Q: The target is a nucleotidyl transferase AbiEii/AbiGii toxin family protein from Ignavibacteria.

Target sequence: MEDLFSKFLELTKELKNQQVEYVLIGGMAINLHGFARNTEDIDLFVQPDELNIEKLRTALFNVFHDEQLEEITINELEKYSVIRYGSEFGFFIDLITRIGEKFNYEDLRWNEMKIDDCVIRVADVETLYKLKEKTYREIDAMDLRFLQMKMKNKND

Starting nanobody, numbered sequentially along the chain: EVQLVESGGGVVQPGGSLRLSCAASGSLRYVLTRAWYRQAPGKQRELVALILINGDTDSADSVKGRFTISRVNAKDTVYLQMNSLRPEDTALYYCYMNRFEGTDLVPYWGQGTLVTVSS

This is the structural model for those sequences.
């Protein structure tokens, strides 16, 4: 099984090459901010416009070479707030256009994180906290604790 | 198998300084977090300081301004510079690193190096 992180970096390079408007959220984003916990998915919050989704499909195809990616359309993303693609490498990619009724792409704050020659748009700690604030799953509670402590340290 | 080996612990008087180092026995690619944790007798292990894959650092409030984490980019070595040491800093200090292996974020722990701050 190929390493999740190596494939993730390949995807982020292609997202940049195709100029896709996205923000990394979820467990991988939390891992990049320093909280150690497993994740089996890559969560991408994407701008829901037709040109951006065309660029997104191109980027995904160039990494995964899967004809099923043609099914990812603006109409499907408008119909479902989340679309999950199961890769042949054993992990998932979640494509998200809204969370609840309050969070759209324009509400997300992010910073660029540089890893080798990759530049990744990672949601900032406050954004990640707001996205998870109303959940009661055990893993989300630990994520929220970490994020809350990190926000306090940044205000110092 | 990669092993982390800490060194630099010892006995020091209050107000003194120590520098801990941690070396990996092999090469770890794409380490997301490098950190130092500590555990005093009867207490839970706690984060002291971390350095992320992009070089950003953070530290616990109890050590801010006194402890500095750093790494050498060309080596799998991480350091903790400990200044203005206090008796409450007495603990077993552990080096920590993690990376993905498949879809699992795998932790690597050292065996620890003891720091004792006493007069």

A: All structures and binding effects here are computed rather than measured, and could be mistaken.

Q: With Y30M in CDR1, would the binder hold the target more firmly?

A: No, it is predicted to hold less firmly. The binder's Tyr30 rests against target Phe5, Leu9 and Ile115 and hydrogen-bonds to Asp116. Methionine keeps only Phe5, probably because it lacks both the broad ring and the hydroxyl. The starting design remains the current lead.

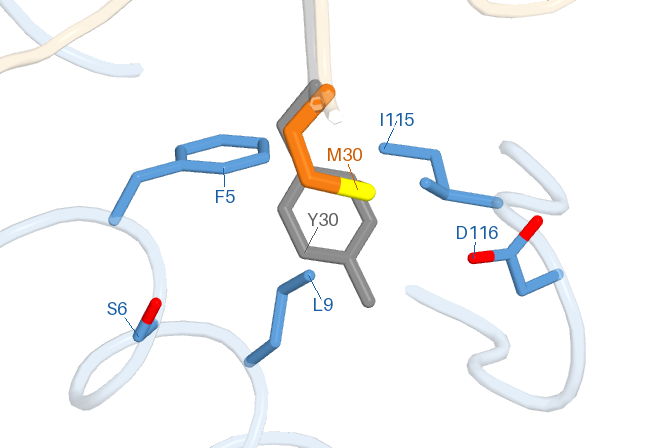
Y30M near target Phe5, Leu9, Ile115 and Asp116, with the old side chain gray, the new one orange and target residues blue. These views use one predicted model apiece and draw its polar contacts as dashes; the description keeps to bonds found in a majority of the models.

Q: Does combining I53V in CDR2 with L105Q in CDR3 gain or lose affinity?

A: It loses a great deal of predicted affinity, so neither mutation stays. The shorter Val53 keeps target Ile115 but trades Phe5 for Met113. Gln105 still meets target Ala36 and keeps the backbone hydrogen bond to Asn38, but it loses Arg37 and swaps packing against Asn31 for a hydrogen bond. Reduced nonpolar contact may be the cost, though the blame cannot be divided.

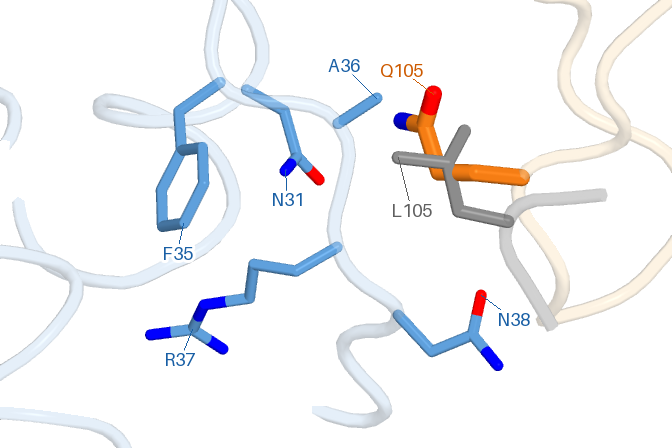
L105Q beside target Asn31, Ala36, Arg37 and Asn38.

Q: I'm deciding whether to order T103N, in CDR3. Does it bind better or worse than the current lead?

A: Better; predicted binding improves. The binder's Thr103 only grazes target Leu4, Thr39, Glu40, Gly90 and Phe91. Asparagine hydrogen-bonds to the backbone of target Phe89 and Gly90, suggesting that its amide reaches loop groups that threonine cannot. This candidate becomes the current lead.

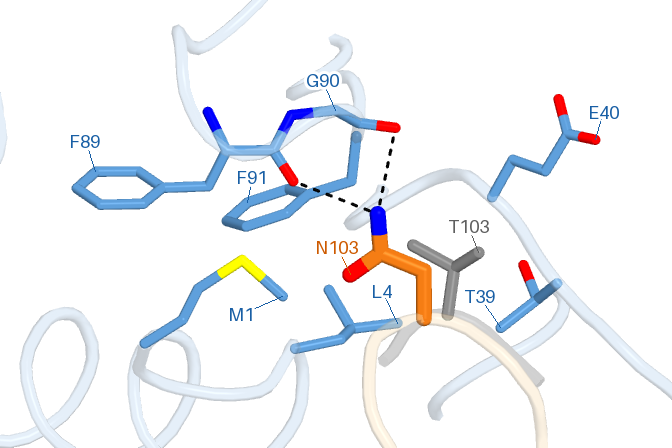
T103N among target Leu4, Thr39, Glu40, Phe89, Gly90 and Phe91.

Q: G102H, next door in CDR3, would impair recognition of the target. True?

A: True, according to the prediction. Histidine preserves Gly102's backbone hydrogen bond with target Leu4 and adds contact with Met1. Elsewhere, despite some new contacts, the binder's Tyr30 loses target Ile115 and Asp116, and its Leu105 loses Ala36. A side chain here may shift how the binder sits. Gly102 stays.

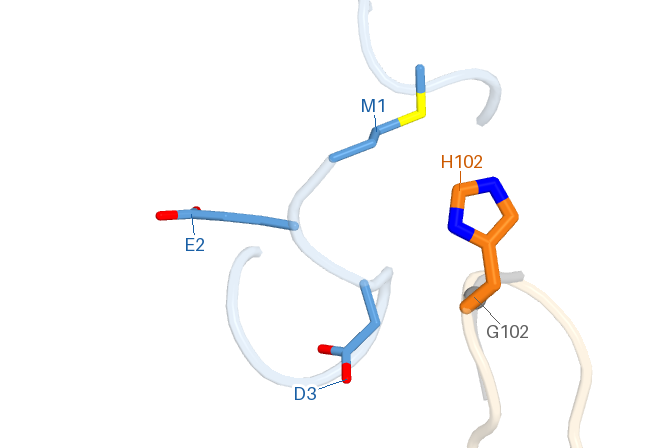
G102H next to target Met1, Glu2 and Asp3.

Q: Were the binder to carry N54I in CDR2, how would it fare?

A: Likely worse than the current lead, going by the model. Asn54 lies against target Met113, and isoleucine touches both Met113 and Ile115, so the contacts don't explain the drop. Perhaps this loop position prefers a small polar residue to a branched, greasy one. Asn54 is retained.

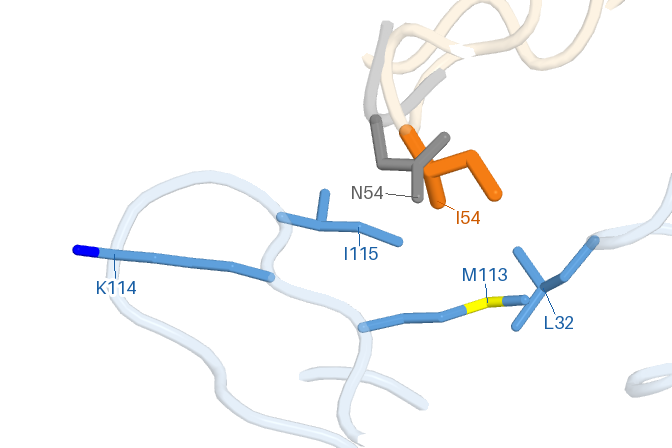
N54I near target Leu32, Met113, Lys114 and Ile115.

Q: Would L52W, also in CDR2, give a firmer hold?

A: No, the predicted hold is far weaker. The binder's Leu52 sits against target His33, whereas with tryptophan the model finds no reliable placement, so the new contacts are unknown. The large ring system may simply not fit. The current lead is unchanged.

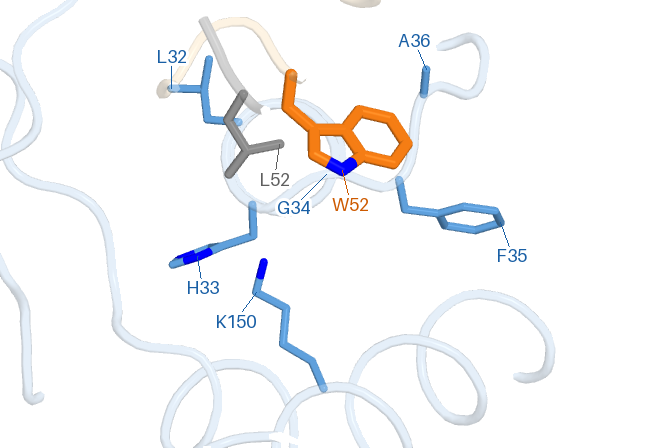
L52W with target Leu32, His33, Gly34, Phe35, Ala36 and Lys150.

Q: Does N54D gain or lose affinity against the current lead?

A: Neither; predicted affinity is about the same. Aspartate touches target Met113 just as asparagine does. The binder's Asp56 gains a salt bridge to target Lys154 and its Asp58 settles against Asn153, without a net benefit. Taken with N54I, this suggests that small size and polarity matter more here than charge. The mutation is not adopted.

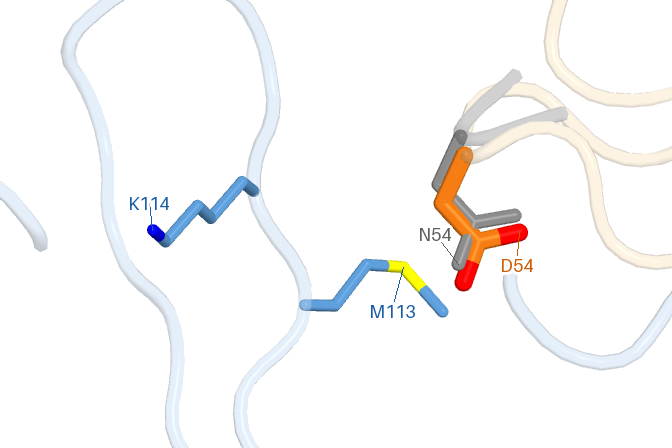
N54D beside target Met113 and Lys114.

Q: If I order L32I, in CDR1, should I expect better or worse binding?

A: Worse; computed binding drops. The binder's Leu32 nestles against Phe5, Asn31 and Leu32 of the target. Isoleucine reaches only Phe5, and the binder's Tyr30 also loses target Ile115. The two side chains are equal in size, so branching closer to the backbone probably fills this spot less well. Leucine stays.

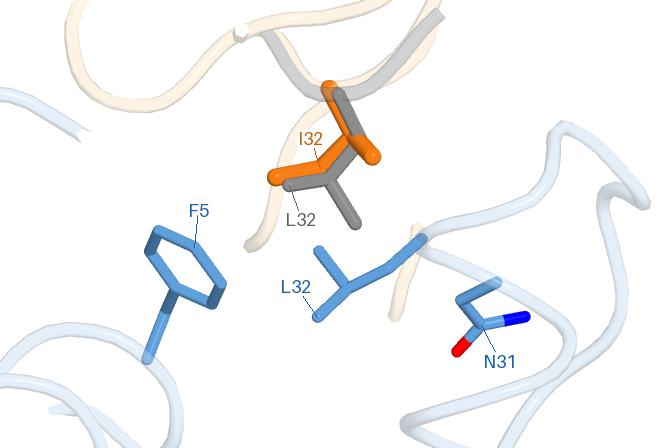
L32I facing target Phe5, Asn31 and Leu32.

Q: N98E, in CDR3, would impair recognition. True?

A: True, and the predicted loss is large. The binder's Asn98 merely brushes target Ala36. Glutamate presses closer, putting a charge against a nonpolar side chain that cannot compensate it, which is plausibly costly. The binder's Asn103 gains contact with target Leu4, but its Tyr30 loses Ile115 and Asp116. The mutation is dropped.

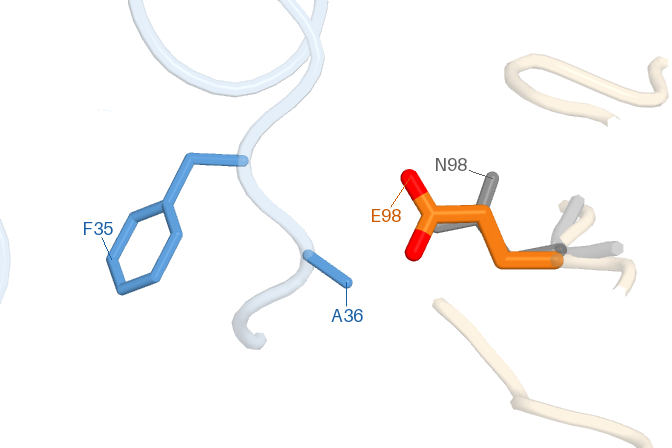
N98E near target Phe35 and Ala36.

Q: How would a binder carrying S59G in CDR2 fare?

A: It is predicted to be on par with the current lead. The binder's Ser59 hydrogen-bonds to target Asn153 through the backbone, and glycine does the same, so the side chain seems dispensable. The binder's Phe100 loses target Thr39 at no evident cost. The current lead keeps serine.

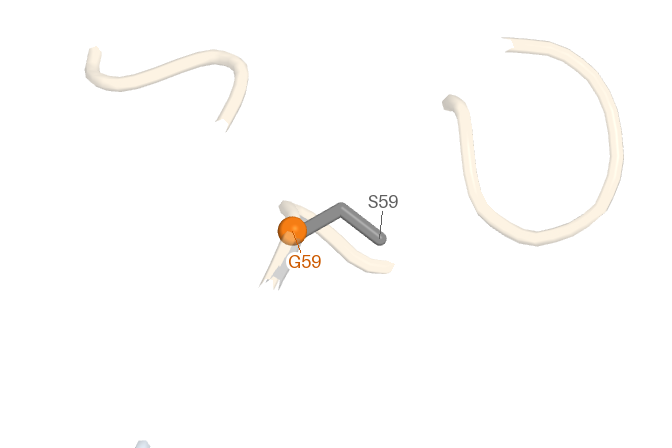
S59G, with no target residue close enough to be drawn.

Q: With F100N and G102L together in CDR3, would the binder hold on more firmly?

A: No, far less firmly in the prediction. In the current lead, Phe100 lies against target Leu4, Phe5, Met28 and Thr39, and Gly102 bonds to the backbone of Leu4. The candidate cannot be placed with confidence. Removing a ring from a hydrophobic patch could be responsible, as could adding bulk where histidine also fares poorly. Neither mutation is kept.

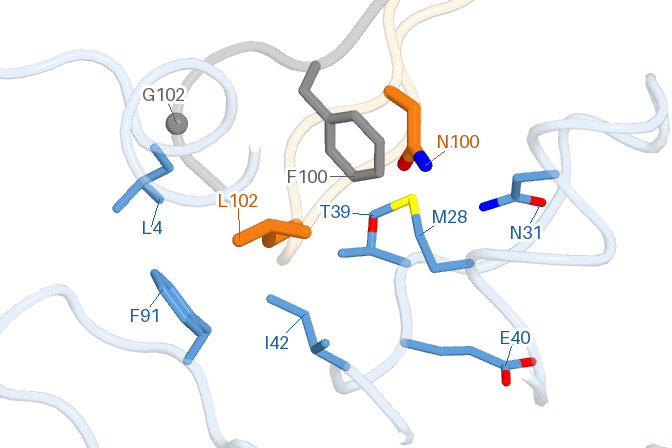
F100N and G102L with target Leu4, Met28, Asn31, Thr39 and Phe91.

Q: Does P107E, late in CDR3, gain or lose affinity?

A: It gains predicted affinity and becomes the current lead. The binder's Pro107 has no lasting contact with the target, and glutamate only skims Ala36, which hardly explains the gain. The binder's Leu105 does pick up contact with target Arg37, so replacing the rigid proline may let the loop settle better.

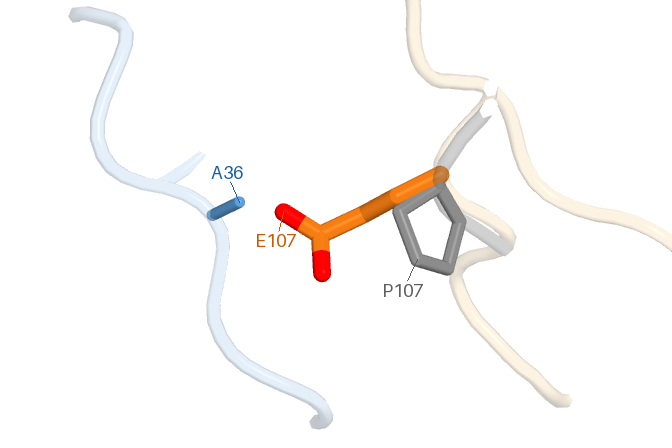
P107E near target Ala36.

Q: I'm considering ordering L52F. Does it bind better or worse?

A: Much worse; predicted binding falls sharply. Phenylalanine gives up leucine's contact with target His33 and meets Gly34 instead, while the binder's Asp104 loses a hydrogen bond to target Asn38. Since tryptophan also fares badly, the site seems to accommodate leucine but not an aromatic ring. Leu52 stays.

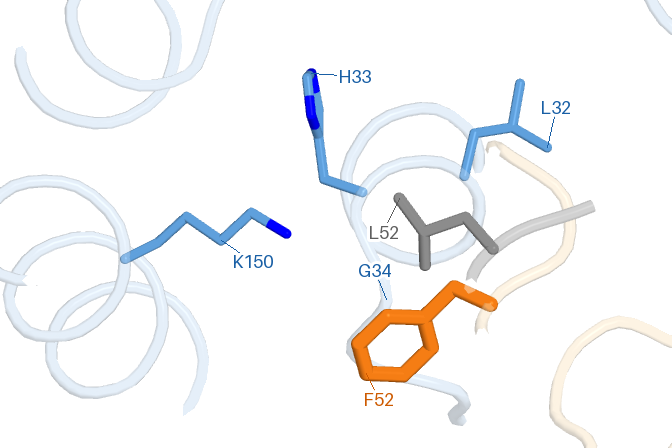
L52F beside target Leu32, His33, Gly34 and Lys150.

Q: Pairing S59N with N103D would impair recognition. True?

A: True, recognition is predicted to suffer. The binder's Ser59, by now only lightly touching target Asn153, gives way to an asparagine with no stable contact. Asp103 loses the hydrogen bonds to the backbone of target Phe89 and Gly90, and binder Asp104 loses its bond to Asn38. Aspartate cannot donate to backbone carbonyls as asparagine can, making it the likelier culprit, but it is not tested alone. Both mutations are set aside.

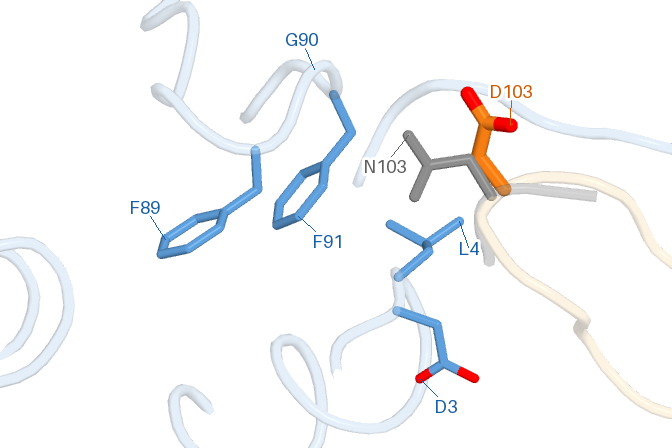
N103D among target Asp3, Leu4, Phe89, Gly90 and Phe91.

Q: Were the binder to carry D58E in CDR2 and N98F in CDR3, how would it fare?

A: Better in the model, and it takes over as the current lead. Glu58 preserves aspartate's salt bridge to target Lys150 and also lies against that lysine. Where Asn98 only brushes target Ala36, Phe98 spreads across Asn31, Gly34, Phe35 and Ala36. The binder's Asn103 adds a bond to the backbone of target Leu4, although Asp104 loses Asn38 and Leu105 loses Arg37. A ring plausibly suits this uncharged patch better than glutamate's charge does, but neither mutation can take sole credit.

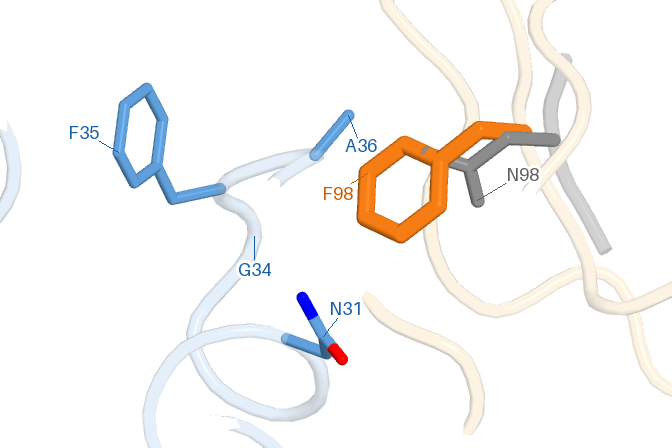
N98F against target Asn31, Gly34, Phe35 and Ala36.

Q: Which design comes out best overall?

A: That last candidate, carrying D58E, N98F, T103N and P107E. It is predicted to bind far better than the starting nanobody, with a confidently modelled interface.

Final sequence: EVQLVESGGGVVQPGGSLRLSCAASGSLRYVLTRAWYRQAPGKQRELVALILINGDTESADSVKGRFTISRVNAKDTVYLQMNSLRPEDTALYYCYMFRFEGNDLVEYWGQGTLVTVSS

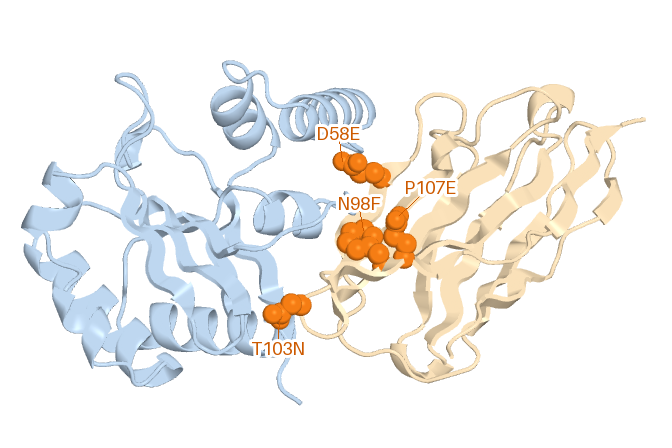
The whole final complex, with the target pale blue, the binder pale orange and the side chains that differ from the start as orange spheres.

Q: What does this target want from a binder?

A: The predictions favor hydrophobic cover around target Phe5, supplied by the binder's Tyr30, Leu32, Ile53 and Phe100. Shape appears to matter, with tyrosine also reaching target Asp116 and leucine outdoing isoleucine at 32. Leu52 suits target His33, and a small polar residue at 54 suits Met113.

In CDR3, they favor Gly102 against the backbone of target Leu4, a neutral amide at 103 for the backbone of Phe89 and Gly90, and glutamate over proline at 107, with Leu105 retained beside Ala36. Phe98 over the target's Gly34 to Ala36 loop and Glu58 at Lys150 are favored as a pair. The binder's Ser59 can shrink to glycine with little predicted effect.

They disfavor methionine at binder position 30, aromatic rings at 52, isoleucine at 54, glutamate at 98 and bulk at 102. Val53, Gln105, Asn100, Asn59 and Asp103 appear only in poorer double mutants, so the evidence against each is less certain.